The target is ribose-5-phosphate isomerase from the Patescibacteria group, possibly a single domain of it.

Target sequence: MKIYLAADHGGYELKNKLLEFVRELGYEVEDCGAFSLDMEDDYPLFIQAAARKVSADVESGTDSRAIVIGGSGQGEAFAANRIRGVRAVVYYGEPLRKQIDAKGKELDMISSTREHNNSNVLSLAGRFLSENEAKAAVRRWLEAHYDKAERHERRHAMLEEKVST

The starting design is a helical minibinder of 78 residues: GMSPKEKQQLAIVELIKKAAELLKEKDKTGLREKMFAVLEEAKAKKFPKRVFGQVARMAAKEDPELGKQLRAKIKELL

This is the structural model for those sequences.
Amino acid sequence: MKIYLAADHGGYELKNKLLEFVRELGYEVEDCGAFSLDMEDDYPLFIQAAARKVSADVESGTDSRAIVIGGSGQGEAFAANRIRGVRAVVYYGEPLRKQIDAKGKELDMISSTREHNNSNVLSLAGRFLSENEAKAAVRRWLEAHYDKAERHERRHAMLEEKVST
Amino acid sequence: GMSPKEKQQLAIVELIKKAAELLKEKDKTGLREKMFAVLEEAKAKKFPKRVFGQVARMAAKEDPELGKQLRAKIKELL
């Protein structure tokens, strides 16, 4: 499975560390930029390049993911979610309240975004996460499996019908 | 299917990536000429002025004199 990574200057250093980490986990990685530290760069350029590659893979039936990094991660998720077929989610730390599924199994936020929402882009809040927190979140997100159910498939299809004019 | 604007954005990223790769190469033979060719490509593809500025800033970080040469070339092209 191929994993695209992108960041502006705010996430540049963490992106480079995550490129190495994700490769060490056994995934094929692609750096979608930024390719140098430029304090004047604009995050949508690089984030949307990664998101468009995920979108193209969705269209061709190829499984892929992107990891995007910024300060808060919010703008990056906004930018990625403009792209058809992308379901970007933000991670900025562990919630204080534990989530429990109907069978009593503890379910974290990251796993839930994969399991229920079939998220294909993870937006990391680089200003709120240590390197180790980011690595742990990335690993959990990449290892989580989608619960392919009719209700989820139906709702995800509706998102594509209502993506902006 | 990508729109023409979306295709241009991807082409901009590929050009910036090419510039970064050239600047990281250990062998600097013909680097100025190769970087000028990057600017010529950006002009031919009608990329926004900020792309030219970004390429020049990238070069200046590696070699301030190369950055000055690229800025002069940009003034000539635009």
């Amino acid at each position: 499975m191929k994993i695209y990574l992108a960041a502006d200057h705010g996430g540049y250093e963490l992106k480079n560390k995550l490129l190495e980490f994700v490769r060490e986990l056994g995934y094929e990685v692609e750096d979608c930029g930024a390719f140098s530290l430029d304090m004047e760069d604009d995050y949508p350029l690089f984030i949307q390049a990664a998101a468009r590659k995920v979108s193209a893979d969705v269209e061709s039936g190829t499984d892929s993911r992107a990891i995007v990094i910024g300060g808060s991660g919010q703008g990056e998720a906004f930018a990625a979610n403009r792209i058809r077929g992308v379901r970007a989610v933000v991670y900025y730390g562990e919630p204080l309240r534990k989530q429990i599924d109907a069978k009593g199994k503890e379910l974290d936020m990251i796993s839930s975004t994969r399991e229920h929402n079939n998220s294909n882009v993870l937006s990391l809040a680089g200003r709120f996460l240590s390197e180790n927190e980011a690595k742990a979140a990335v690993r959990r997100w990449l290892e989580a499996h989608y619960d392919k159910a009719e209700r989820h498939e139906r709702r995800h299809a509706m998102l594509e019908e209502k993506v902006s004019t | 299917g990508m729109s023409p604007k979306e295709k241009q954005q991807l082409a901009i990223v590929e050009l910036i990536k090419k510039a970064a790769e050239l600047l990281k190469e250990k062998d600097k033979t013909g680097l100025r000429e190769k970087m000028f060719a990057v600017l010529e490509e950006a002009k031919a593809k009608k990329f926004p002025k900020r792309v030219f500025g970004q390429v020049a800033r990238m070069a200046a970080k590696e070699d301030p004199e190369l950055g000055k040469q690229l800025r002069a070339k940009i003034k000539e092209l635009l």

The site on the target combines helical residues (L45, F46, Q48, A49, R52, K53, E59), strand residues (E30, D31) and loop residues (C32, F35, S36, L37, D38, E40). All structures and binding outcomes here are computed predictions, not measurements. Each design makes a substitution in the baseline, the best binder so far, and is compared with it.

## Design 1: E6A

Problem: E6, in the binder's first helix, lies against target R52 and forms a salt bridge with it. What is your verdict on E6A: a help, a hindrance, or neither for predicted binding?

Solution: A help, and E6A joins the baseline. Alanine gives up the salt bridge but still touches R52. Its small size and strong helix preference may outweigh the lost charge pair.

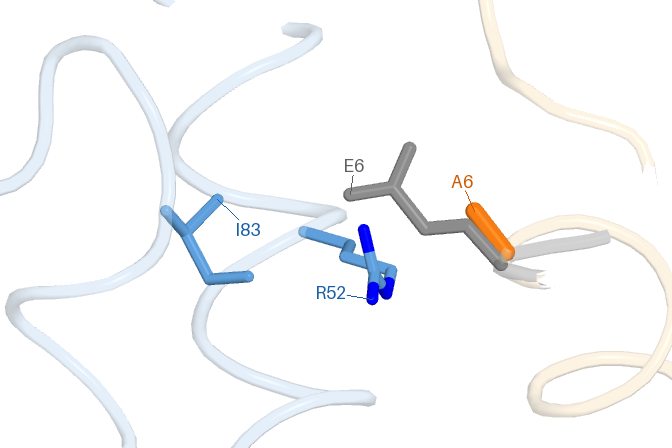
E6A beside target R52 and I83, with the old side chain gray, the new one orange and target residues blue. In every panel, a dashed line is a polar contact in that particular model; the text follows the consensus of the predictions, so the two can differ.

## Design 2: A6Y

Problem: Binder A6 now rests against target R52. Should A6Y be expected to gain binding?

Solution: No, it is predicted to lose a great deal, so A6 stays. Tyrosine also touches R52, so the contacts alone do not explain the drop. Perhaps a bulky ring fits poorly here.

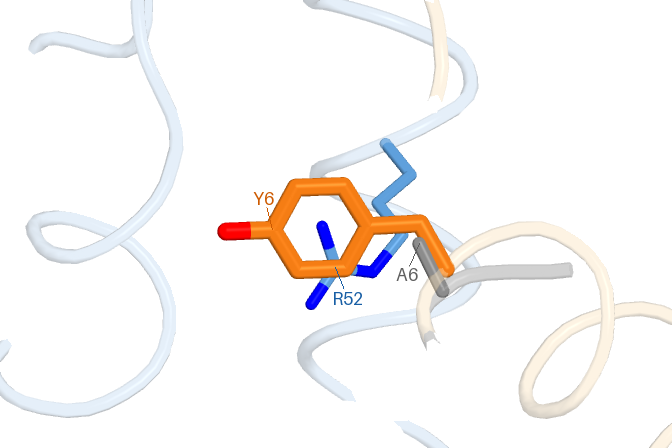
A6Y beside target R52.

## Design 3: R50L

Problem: R50, in the binder's third helix, only grazes target D42. Does R50L weaken predicted binding?

Solution: No, it looks unaffected, and the baseline stands. Leucine makes no lasting target contact, while binder E14 comes near the like-charged target E30. The arginine apparently contributes little.

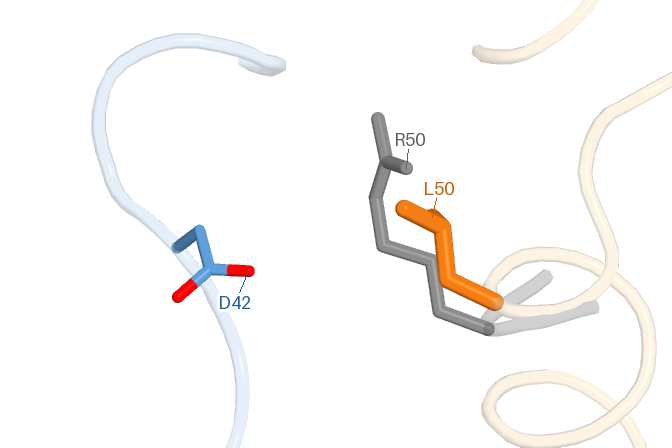
R50L with target D42.

## Design 4: R57K

Problem: R57, in the binder's third helix, forms a salt bridge with target D38 and leans on target E40. Is R57K neutral as far as modelled binding goes?

Solution: No, it is detrimental, and R57 stays. Lysine pairs with both acids, but other contacts shift. Binder E14 pairs with target K53 and nears target E30, and binder I16 meets target F35. Binder I12 leaves target L45, and binder K24 loses its hydrogen bond to the F35 backbone. Charge alone seems insufficient; arginine's reach and shape may matter too.

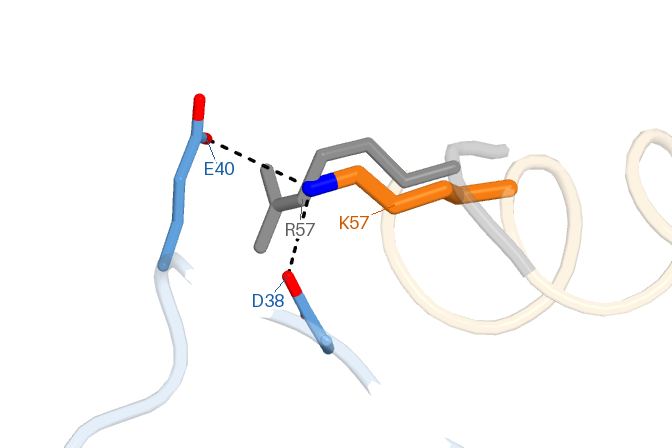
R57K with target D38 and E40.

## Design 5: M58A

Problem: M58, in the binder's third helix, brushes target S36. Would the M58A variant be preferred over the baseline for engaging the target?

Solution: Yes, it is predicted to bind better, and M58A is carried forward. Alanine also just brushes S36, but binder I16 now meets target F35, and binder K61 settles against target L37. Removing bulk may let these neighbors seat more closely.

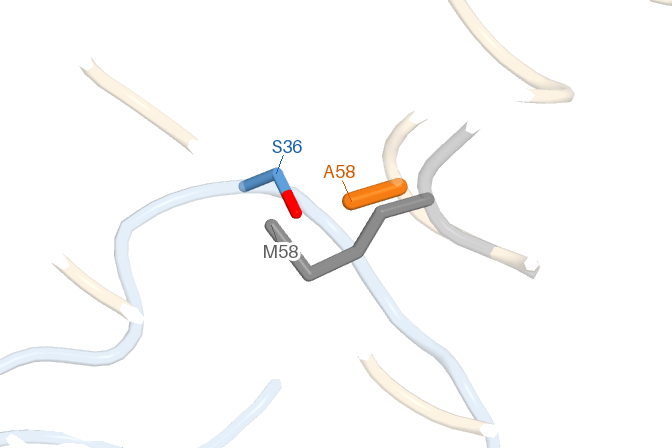
M58A near target S36.

## Design 6: G1S

Problem: G1, in the loop that starts the binder, has no stable contact with the target. True or false: G1S costs some predicted binding.

Solution: False; it is retained, and the baseline is unchanged. Serine finds no steady partner either, which probably explains the tie. Binder K61 loses its packing against target L37 at no evident cost.

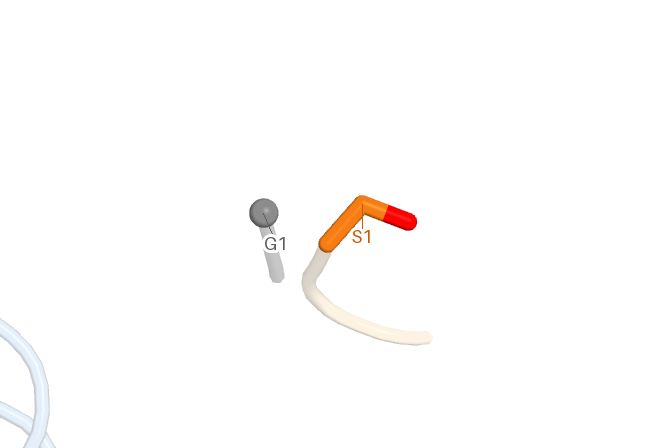
G1S, with no target residue close enough to draw.

## Design 7: A20Y

Problem: A20, in the binder's first helix, sits against target F35. Is A20Y a help, a hindrance, or neither?

Solution: A hindrance to predicted binding, so A20 stays. Tyrosine touches target F35 and S36, but binder K24 loses its hydrogen bond to the F35 backbone. Binder K61 trades packing against target L37 for a bond to its backbone. The ring may disturb the fit along this target loop.

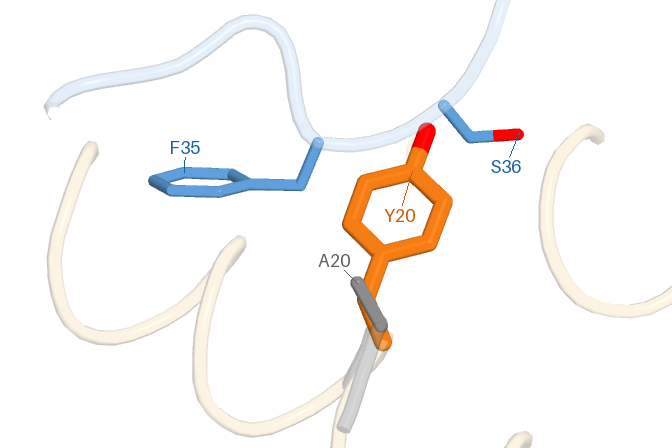
A20Y with target F35 and S36.

## Design 8: L10Y

Problem: L10, in the binder's first helix, contacts target A49 and R52. Should L10Y be considered a gain-of-binding variant?

Solution: No, computed binding falls, and L10 stays. Tyrosine keeps A49 but leaves R52 for target K53, touching it and hydrogen bonding to its backbone. The new bond presumably fails to make up for leucine's more compact fit.

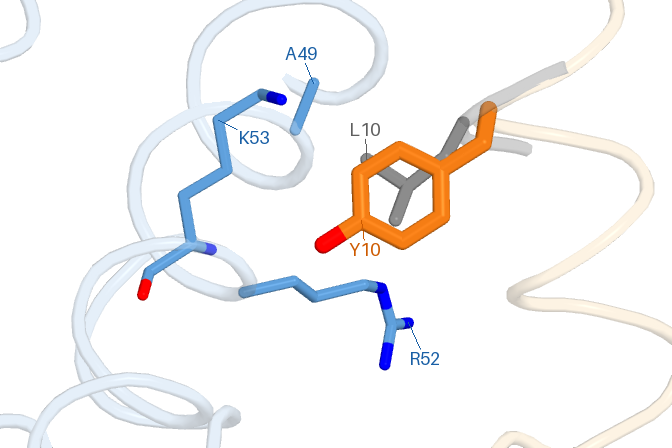
L10Y with target A49, R52 and K53.

## Design 9: A42M

Problem: A42, in the binder's second helix, makes no persistent target contact. Does A42M weaken modelled binding?

Solution: No, it looks much the same, and the baseline keeps A42. Methionine does not engage the target either, suggesting that this position lies outside the interface.

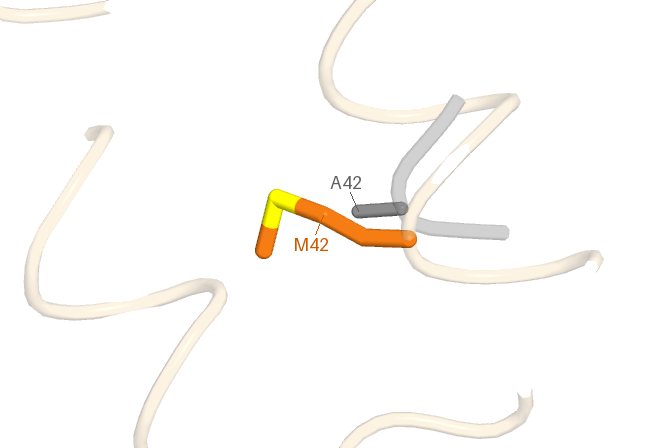
A42M, with no target residue near enough to show.

## Design 10: R50Y

Problem: Binder R50 has only a glancing contact with target D42. Is R50Y a neutral change for predicted binding?

Solution: Yes, neutral, and R50 remains. Tyrosine merely skims target L45. Arginine, leucine and tyrosine all fare alike, probably because none engages the target firmly.

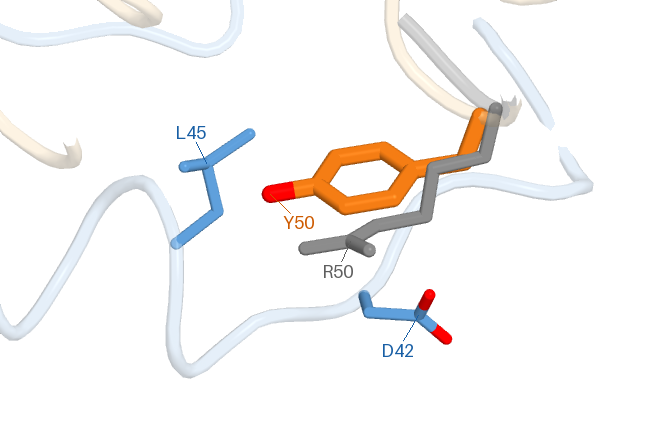
R50Y with target D42 and L45.

## Design 11: K17Y

Problem: K17, in the binder's first helix, lies against target F35. Would K17Y be preferred over the baseline?

Solution: No, the baseline is predicted to bind far better and is kept. The variant cannot be placed reliably on the target, so no contacts explain the loss. Possibly lysine's flexible chain fits beside F35 where a rigid ring cannot.

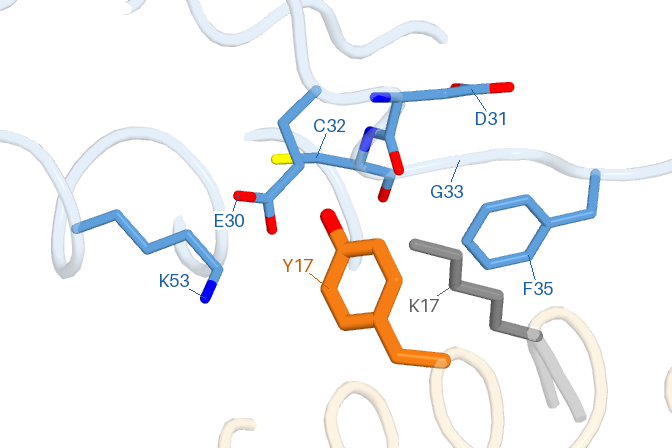
K17Y with target E30, D31, C32, G33, F35 and K53.

## Design 12: I16F

Problem: I16, in the binder's first helix, also touches target F35. True or false: I16F costs some computed binding.

Solution: False; it holds level, and I16 stays. Phenylalanine reaches target F35, L45 and F46, and binder Q9 meets L45, while binder K24 loses its bond to the F35 backbone. The gains and the loss may cancel: more contacts need not mean a better design.

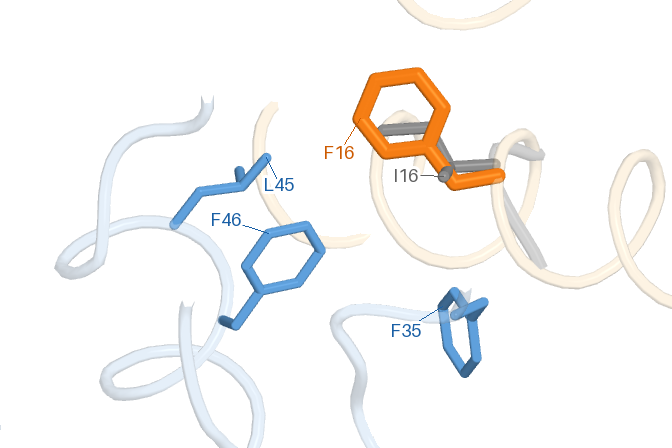
I16F with target F35, L45 and F46.

## Design 13: R57W

Problem: Binder R57 lies against target D38 and E40, with a salt bridge to D38. What is your verdict on R57W: help, hindrance, or neither?

Solution: A large hindrance to predicted binding, so the baseline stands. Tryptophan touches target S36, L37 and D38 but cannot form a salt bridge, a likely cost beside an acidic loop. Binder K24 also loses its bond to target F35, and binder K61 its packing against L37.

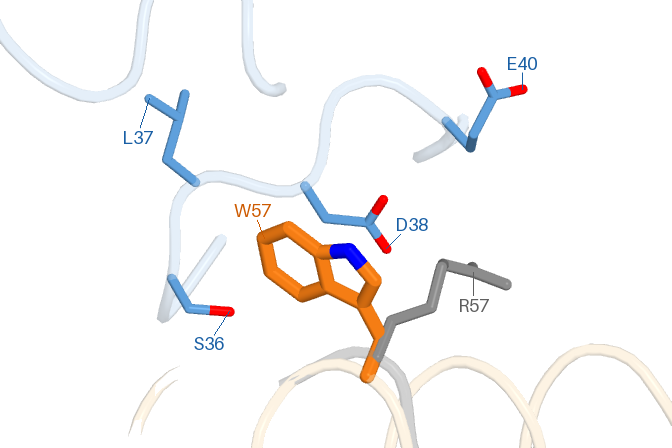
R57W with target S36, L37, D38 and E40.

## Design 14: R57Y

Problem: Binder R57 still pairs with target D38 and touches target E40. Should R57Y, with its hydroxyl-bearing ring, be expected to gain binding?

Solution: No, the predicted loss is large, and R57 stays. Tyrosine touches only D38. Binder K24 loses its bond to target F35, and binder K61 switches from packing against target L37 to bonding with its backbone. Both uncharged rings cost more than lysine does, suggesting that positive charge matters here.

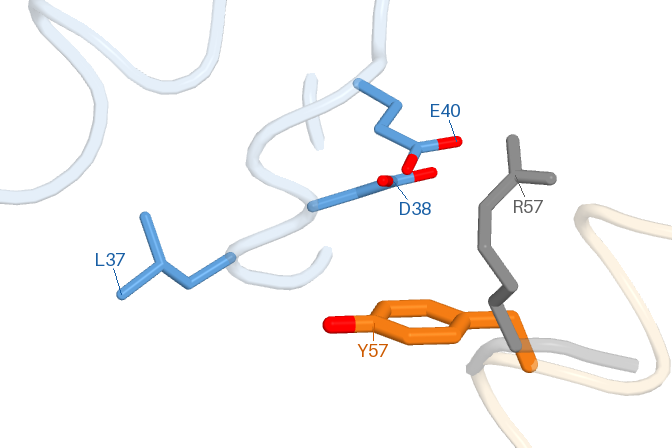
R57Y with target L37, D38 and E40.

## Design 15: V13L

Problem: V13, in the binder's first helix, nestles among target F35, L45 and A49. Does V13L weaken predicted binding?

Solution: Yes, it does, and V13 stays. Leucine keeps F35 and A49 and adds target C32 and F46, but loses L45, while binder L10 leaves target R52. The longer side chain may nudge the helix out of position.

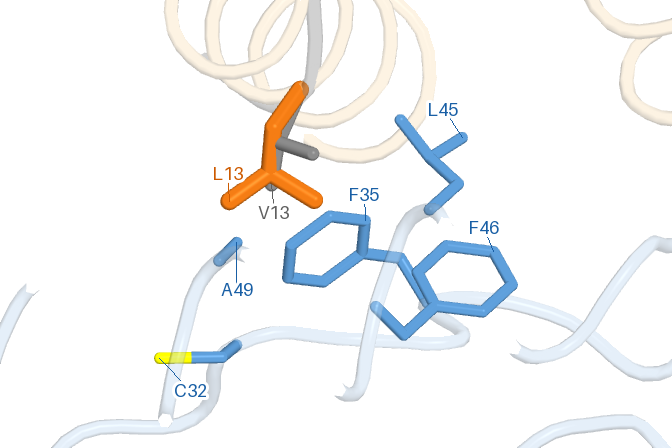
V13L with target C32, F35, L45, F46 and A49.

## Design 16: Q54M

Problem: Q54, in the binder's third helix, lightly touches target D38, D41, L45 and F46. Is Q54M neutral as far as modelled binding goes?

Solution: No, it is beneficial, and Q54M enters the baseline. Methionine settles against L45 and F46. Its flexible, nonpolar side chain probably suits this hydrophobic pair better than a polar amide does.

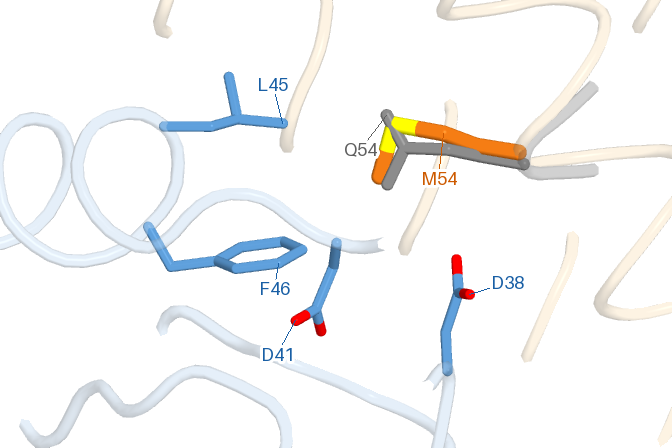
Q54M with target D38, D41, L45 and F46.

## What the target wants

The best design overall is E6A+Q54M+M58A, which has a confidently modelled interface and is predicted to bind far better than the start.

Final sequence: GMSPKAKQQLAIVELIKKAAELLKEKDKTGLREKMFAVLEEAKAKKFPKRVFGMVARAAAKEDPELGKQLRAKIKELL

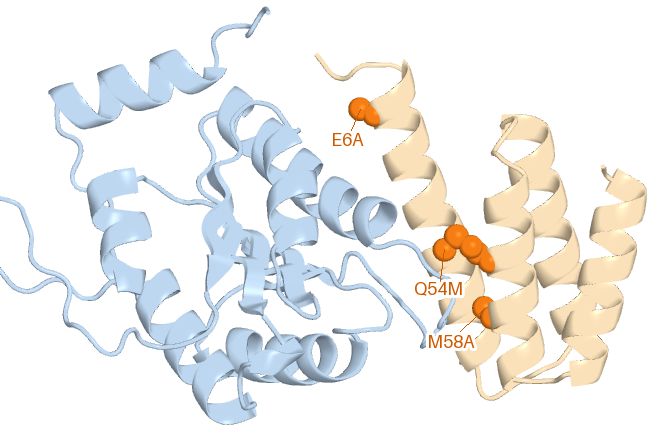
The final complex, with the target pale blue, the binder pale orange and the side chains of E6A+Q54M+M58A as orange spheres.

The predictions favor closely fitted nonpolar contact with target F35, L45, F46 and A49. The binder's first helix supplies it through L10, I12, V13, A20 and the flexible chain of K17, and its third helix adds M54.

Polar contacts surround that patch. Binder R57 pairs with target D38 and E40, and arginine outperforms every replacement tried. Binder Q9 hydrogen bonds to target R52, binder K24 bonds to the target F35 backbone, and binder E14 pairs with target K53 despite lying near target E30. Binder K61 rests against target L37. These last four positions are not tested by substitution.

Alanine is favored at binder positions 6 and 58, while the substitutions tried at 1, 16, 42 and 50 make little difference. The predictions argue against tyrosine at 6, 10, 17 or 20, against lengthening V13 to leucine, and strongly against trading the charge of R57 for an aromatic ring.